# Side-chain changes in a minibinder against a MobA-like NTP transferase domain

A protein surface that mixes hydrocarbon side chains, exposed backbone and charges of both signs poses a chemical problem: a partner must displace water from it while compensating the polar groups it covers. The site considered here, on a MobA-like NTP transferase domain-containing protein from Bacillota, is such a surface, assembled from helix, strand and loop residues. A 68-residue minibinder meets it with two helices.

Target sequence: MKIDLIIPAAGFASRFPVNKLLYSLHGKCILEHVLDVVEQLDFHAIYVVTQYPEIKQLLSKRKAVCVWNPQPQKGLSSSLLVGLQECKDADAVMFLNGDMPYIKKESLVRMMVLASDEHIVCGRYQGMIQNPMLFPICYREELERLSGDRGAKGIALYHLESCRFVELSEKEVCDVDTLADIYEN

Starting binder sequence: QNPELTAKLNAAAGEFRKLYRIVVKGAEENRGKFPSDRARDKYIDRMYSKIAAEYSRIEKKHKAEAAQ

Backbone model:
């Protein structure tokens, strides 16, 4: 099964002096923690969707492909759509946030093992649907109708009987939203 | 495979699909009552979180009953 990965990385972080995905955590930037995990896995293609030249430069030495979003101000859906346009030879597409530095290889493998031509595979923590989320390509048209800052969660909730879940730990769903969170831990 | 468990989970999913439609359709029909499209999207996301949490609770209940 050919699974393409889309990592949206074009969002704005108005409270940070620079893009939070480039802040150092344990000797690497936040995005690099995610890339080091996903580049070990058997994805057919890995797309990082960005508007930041610094991220483009970071990707020049990696397996992940830089995809430019010319209008990131249209919200998260615009980055997912730009990435989805690259996924022309995939059986399924996974979405994963670039700000989850503690995502585990084992959880992603369990999601990829559950992948099929029918089931949406979702991360879940305390009953809440989380990224990553994996969609069979038959959902392409529904994914293409996303708008604004809404991600793919609503599609999963519309098709709950088609969903399979992988439970994530608290550490895995931890994102880094502020500099205070980074320096306090 | 447990067909009785699967039927119960599919029935629950069907009920939550109806609730999902009510939330989304209601938010779109009342767009003017939100200060922005972003505020409407945040409201929808909060309601999605409630739906997902309640489905998870029902899933756990049915799975526990099936395991007895």

All structures and effects on binding described here are computed rather than measured. Each trial applies a change to the incumbent, the best-ranked design at that point.

## 1. Y48F

Carrying Y48F, the binder is predicted to attach to the target much more firmly. Tyr48, on binder helix 2, lies against target Lys153, Gly154 and Leu157; Phe48 keeps the Gly154 and Leu157 contacts. The change removes only a hydroxyl, which suggests that this largely nonpolar spot offers a polar group little in return for its lost water. The variant becomes the incumbent.

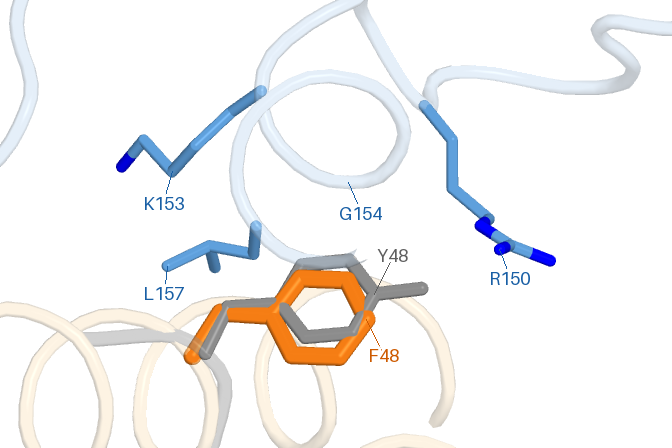
Y48F near target Arg150, Lys153, Gly154 and Leu157, with the old side chain gray, the new one orange and target residues blue. In every panel, a dashed line is a polar contact in that particular model; the description keeps to bonds found in a majority of the models.

## 2. F48W

What F48W produces is much weaker predicted binding. Trp48 rests on target Gly154 and Leu157 just as Phe48 does, so the contacts alone do not explain the loss. Tryptophan and tyrosine are both larger than phenylalanine and both carry a polar group, and either property may suit this spot poorly. Phe48 stays.

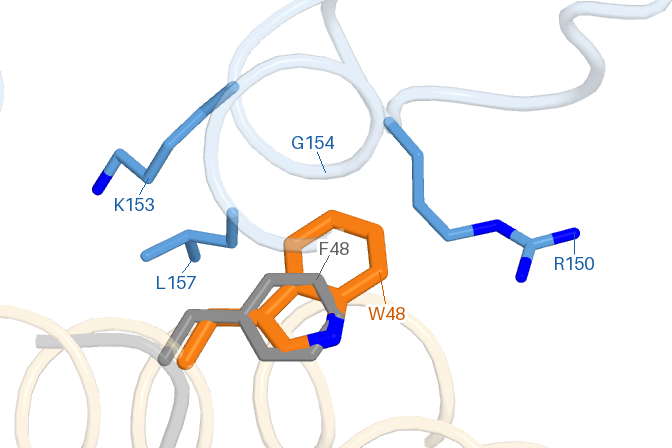
F48W beside target Arg150, Lys153, Gly154 and Leu157.

## 3. S49D

Set against the incumbent, the S49D variant is computed to bind far more tightly. Ser49, on binder helix 2, touches target Met128. Asp49 preserves that contact and adds a salt bridge to target Lys153, while binder Ile51 settles against target Leu157. The new charge pair probably drives the gain, since the lysine can attract a carboxylate here as well as at binder Asp45, a turn away. S49D is carried forward with Y48F.

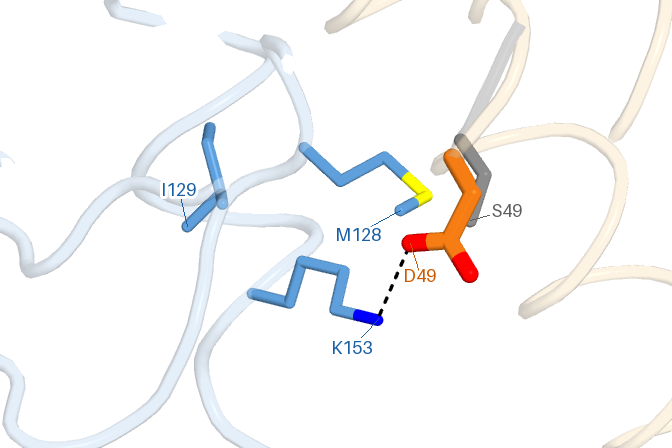
S49D with target Met128, Ile129 and Lys153.

## 4. I44W

With I44W, the binder is expected to attach less firmly. Either side chain at this helix 2 position leans on target Arg150, but with tryptophan the salt bridge from binder Asp41 to that arginine disappears, as does the contact of binder Ile51 with target Leu157. The bulky indole appears to disturb its neighbours without finding a new partner. Ile44 is retained.

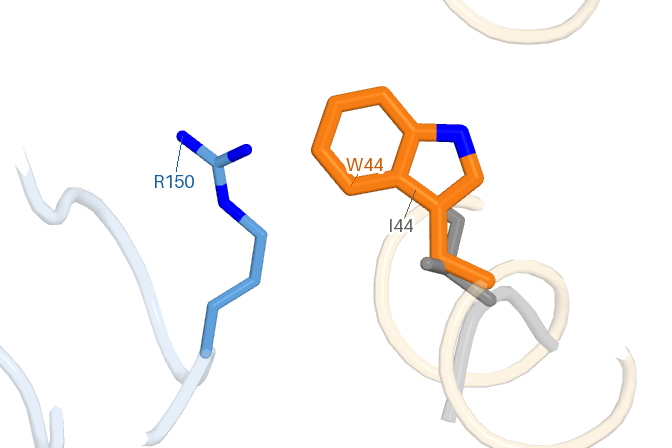
I44W next to target Arg150.

## 5. F16A

The modelled result of F16A is tighter binding. Position 16, on binder helix 1, only grazes target Leu160 before and after, and binder Tyr20 loses its contact with target Leu157. These contacts do not account for the improvement; removing a large ring may simply let the helices sit more comfortably. The incumbent is now Y48F+S49D+F16A.

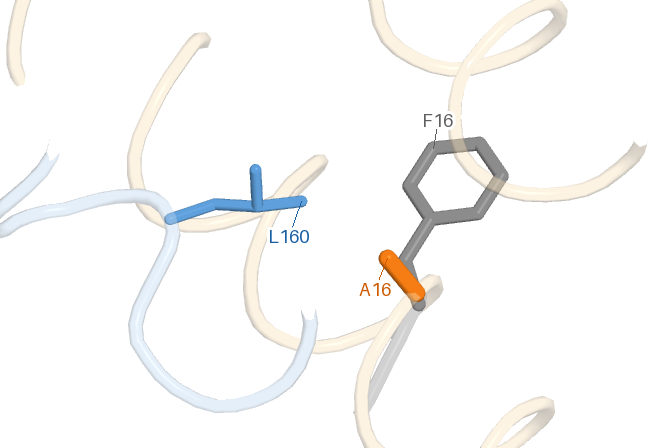
F16A near target Leu160.

## 6. A52W

Compared with the incumbent, the A52W variant is predicted to bind more weakly. Ala52, on binder helix 2, sits against target Ile129. Trp52 also reaches target Met128, Leu157, Leu160 and Phe165 and hydrogen-bonds to the Gly127 backbone. Helix 1 contacts shift too: binder Arg17 and Tyr20 pick up target Leu157, but binder Ala13 leaves target Leu160 and Glu161, and binder Arg21 loses its hydrogen bond to target Tyr158. Accommodating the indole seems to cost more than it returns, and Ala52 stays.

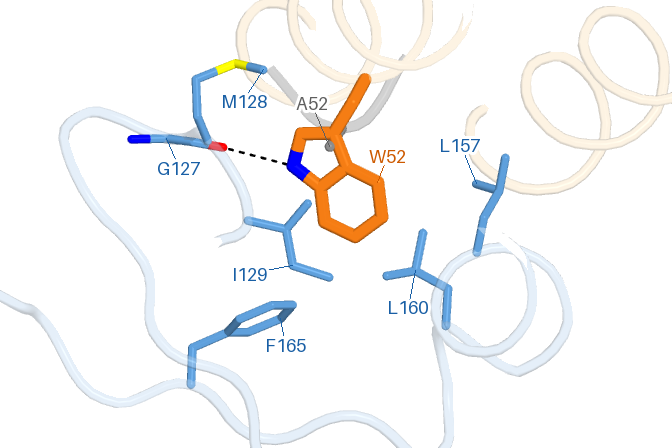
A52W among target Gly127, Met128, Ile129, Leu157, Leu160 and Phe165.

## 7. I51R

Bearing I51R, the binder is computed to hold the target much less firmly. Ile51, on binder helix 2, makes a hydrophobic contact with target Leu157, which Arg51 scarcely reaches. A new contact between binder Ser56 and target Arg124 does not compensate. The likely penalty is the exchange of nonpolar packing for a charge with no partner on the target. The change is dropped.

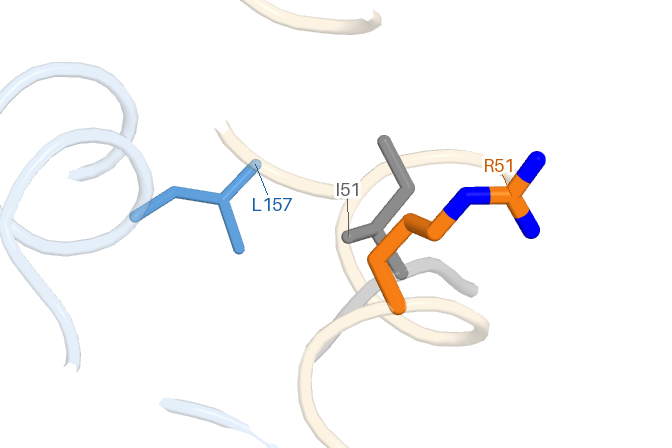
I51R beside target Leu157.

## 8. A52F

What A52F yields is much weaker modelled binding. Binder Phe52 extends beyond alanine's partner, target Ile129, to Arg124, Gly127, Met128, Leu160 and Phe165, and binder Tyr20 and Phe48 also gain contacts. However, hydrogen bonds break between binder Arg21 and target Tyr158, and between the backbones of binder Ala53 and target Gly127. Both aromatic replacements apparently crowd a close approach, and the backbone bond, which survives with tryptophan, may explain why phenylalanine fares worse. Ala52 remains.

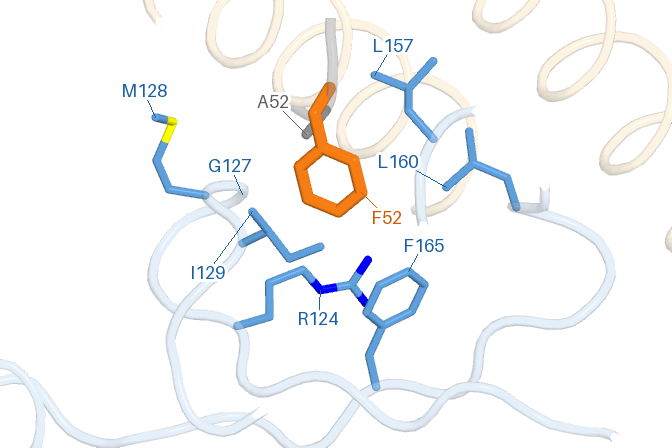
A52F among target Arg124, Gly127, Met128, Ile129, Leu157, Leu160 and Phe165.

## 9. T6Q

The T6Q variant and the incumbent are predicted to bind about equally. Neither threonine nor glutamine at this early position in binder helix 1 makes a persistent target contact, so exchanging these polar residues presumably leaves the interface alone. Thr6 is kept.

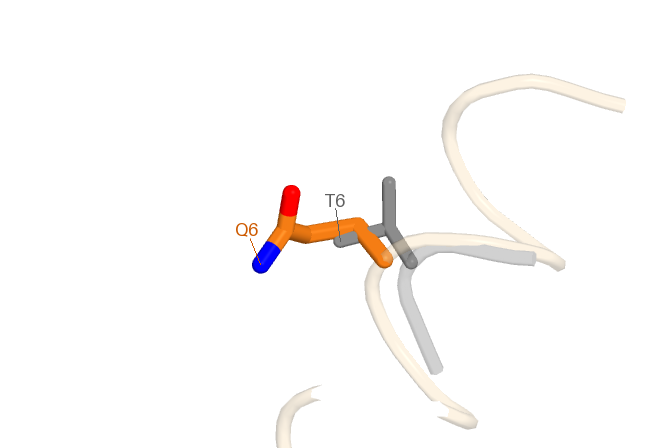
T6Q, with no target residue close enough to be drawn.

## 10. D41K

Carrying D41K, the binder is expected to attach far less firmly. Asp41, on binder helix 2, lies against target Arg150, forms a salt bridge with it and hydrogen-bonds to the backbone of target Asp149. The variant cannot be placed reliably on the target, so its contacts are unknown. Charge reversal plausibly turns attraction to the arginine into repulsion and also removes a hydrogen-bond acceptor. Asp41 stays.

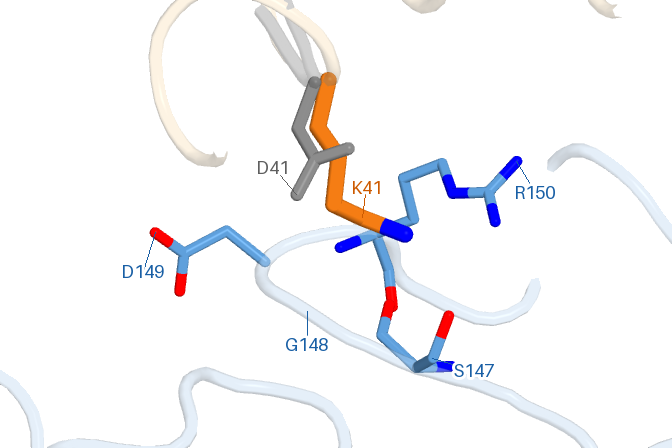
D41K laid onto the incumbent's pose, with target Ser147, Gly148, Asp149 and Arg150.

## 11. A53Q

A53Q leaves computed binding essentially unaltered. Ala53, on binder helix 2, shares a backbone hydrogen bond with target Gly127. Gln53 keeps it, adds a hydrogen bond to the target Gln126 backbone and touches target Gly127 and Met128. The cost of ordering and desolvating a flexible amide may cancel these additions. The incumbent stands.

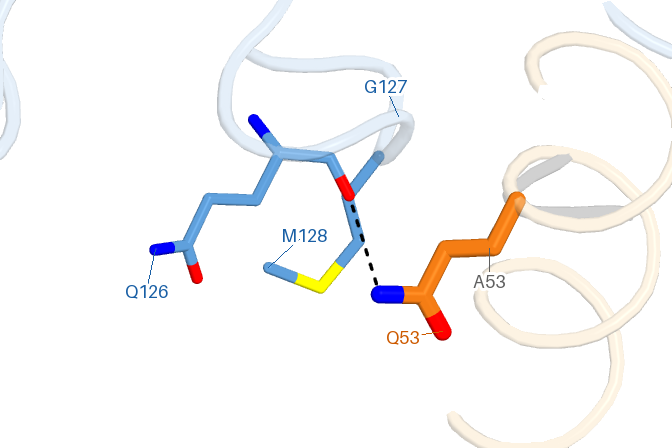
A53Q with target Gln126, Gly127 and Met128.

## 12. Y55F

Beside the incumbent, the Y55F variant shows about the same predicted affinity. Both rings, on binder helix 2, rest against target Leu160, suggesting that the hydroxyl is dispensable. The salt bridge between binder Asp41 and target Arg150 is lost without evident cost, so that bridge alone may not explain the aspartate's importance. Tyr55 is retained.

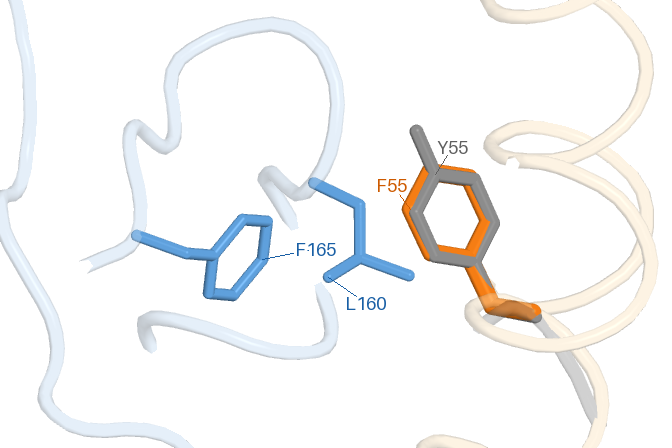
Y55F near target Leu160 and Phe165.

## 13. Y55D

With Y55D, the binder is modelled as attaching much less firmly. Whereas binder Tyr55 covers target Leu160, the aspartate variant has no dependable bound arrangement. Given that phenylalanine is tolerated, the position probably needs a sizeable hydrophobic surface, which a short, charged side chain cannot supply. The change is not kept.

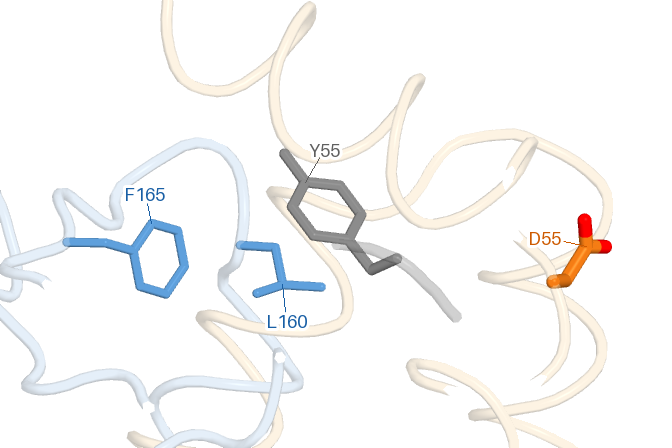
Y55D laid onto the incumbent's pose, with target Leu160 and Phe165.

## 14. N10K

What N10K produces is little or no shift in predicted binding. Asn10, on binder helix 1, touches target Glu161, while Lys10 makes no lasting target contact despite its complementary charge. The position appears peripheral, and a mobile lysine may simply remain in water. Asn10 stays.

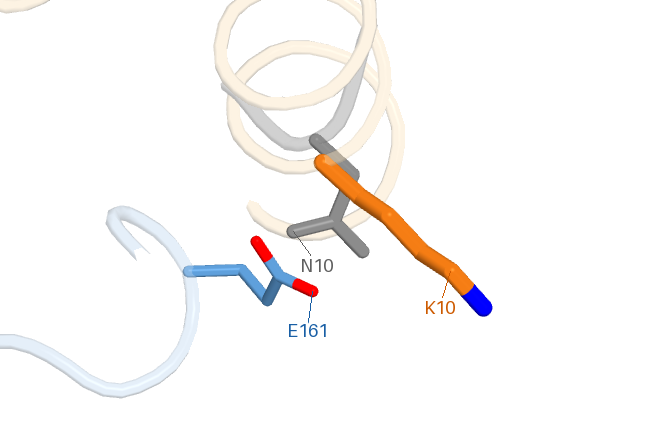
N10K near target Glu161.

## 15. R38H

The R38H variant is computed to bind about as well as the incumbent. Arg38, on binder helix 2, forms a salt bridge with Asp149 in a target loop, and His38 substitutes a hydrogen bond to the same residue. A polar partner seems sufficient here, even without arginine's full positive charge. Arg38 remains.

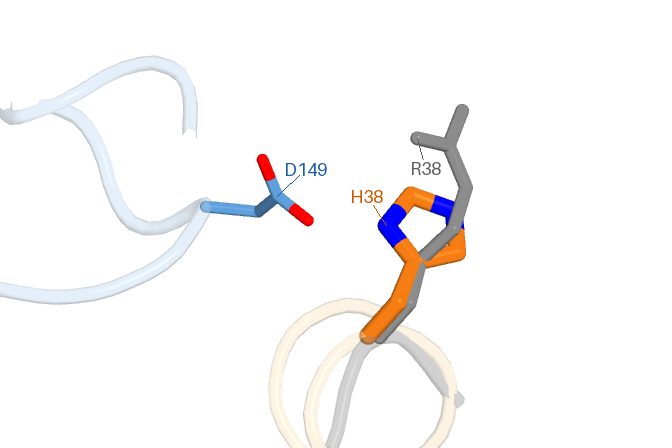
R38H beside target Asp149.

## 16. E59Y

Bearing E59Y, the binder is predicted to grip the target far less firmly. Glu59, on binder helix 2, forms a salt bridge with target Arg124, whereas Tyr59 finds no stable partner. Binder Ala53 also loses its backbone bond to target Gly127, and binder Asp41 its salt bridge to target Arg150. The glutamate may therefore help position the whole helix, and it is kept.

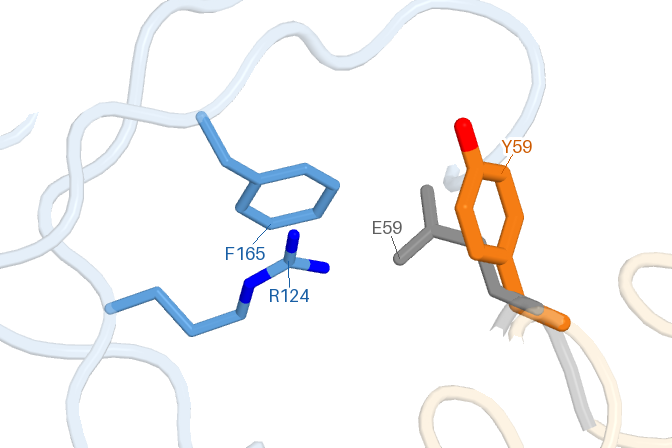
E59Y with target Arg124 and Phe165.

## 17. D49F

The expected result of D49F is much weaker binding. Binder Phe49 lies against target Lys153 but gives up aspartate's salt bridge to it and the contact with target Met128. Binder Tyr20, Asp45 and Phe48 gain packing, yet the hydrogen bonds from binder Arg21 and Ala53 to target Tyr158 and Gly127, respectively, vanish. Aspartate outranks both serine and phenylalanine, which points to charge as the useful property. Asp49 stays.

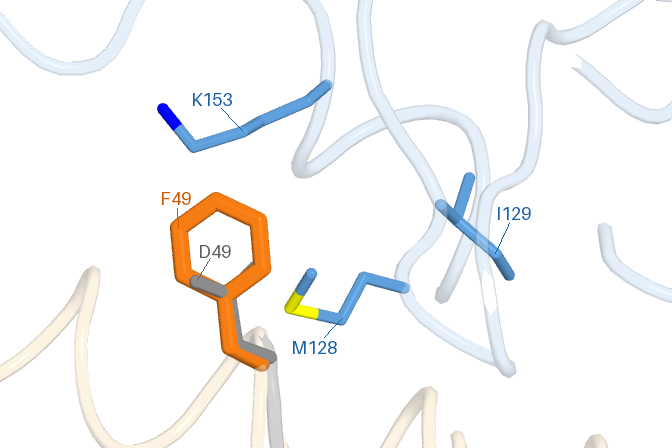
D49F with target Met128, Ile129 and Lys153.

## 18. R17W

Relative to the incumbent, the R17W variant is predicted to bind far more weakly. Arg17, on binder helix 1, lies along target Tyr158, hydrogen-bonds to its backbone and forms a salt bridge with target Glu161. No trustworthy placement emerges for the variant. A rigid, neutral indole probably cannot reproduce arginine's combination of reach, hydrogen bonding and charge. Arg17 is retained.

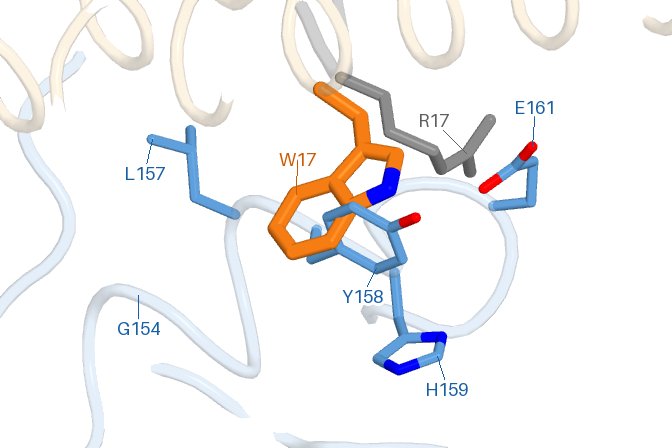
R17W laid onto the incumbent's pose, with target Gly154, Leu157, Tyr158, His159 and Glu161.

## The best-ranked design and what the target favors

The best design of the series is Y48F+S49D+F16A. Its interface is modelled with confidence, and its predicted binding is far stronger than that of the start.

Final binder sequence: QNPELTAKLNAAAGEARKLYRIVVKGAEENRGKFPSDRARDKYIDRMFDKIAAEYSRIEKKHKAEAAQ

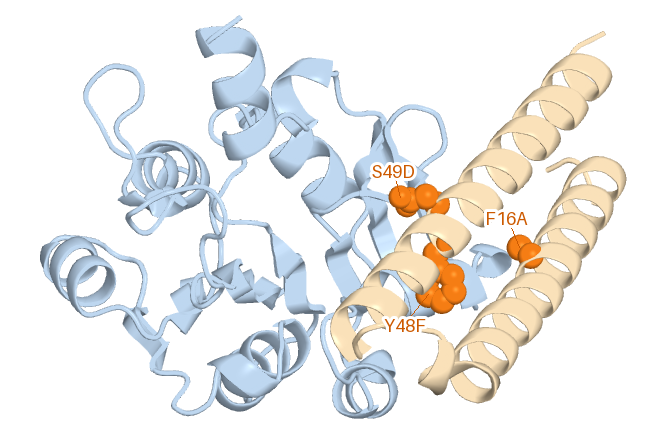
The whole final complex, with the target pale blue, the binder pale orange and the side chains that differ from the start as orange spheres.

The predictions favor a closely fitted hydrophobic centre on binder helix 2: phenylalanine at 48 over target Gly154 and Leu157, a nonpolar residue such as isoleucine at 51 against target Leu157, and tyrosine or phenylalanine at 55 on target Leu160. Alanine is preferred at binder position 52, facing target Ile129 beside the backbone bond to target Gly127, and also at binder position 16, for less clear reasons.

Around that centre, they favor complementary charges. Binder Asp41, Asp49 and Glu59 meet target Arg150, Lys153 and Arg124, respectively, and binder Arg17 engages target Tyr158 and Glu161. Binder positions 6, 10, 38 and 53 tolerate the polar replacements tried, without predicted gain.

They disfavor removing or reversing those four binder charges, placing charge at binder positions 51 or 55, and adding aromatic bulk at 44, 48 or 52. A larger side chain can touch more of this target and still lower predicted affinity, apparently by disrupting interactions elsewhere.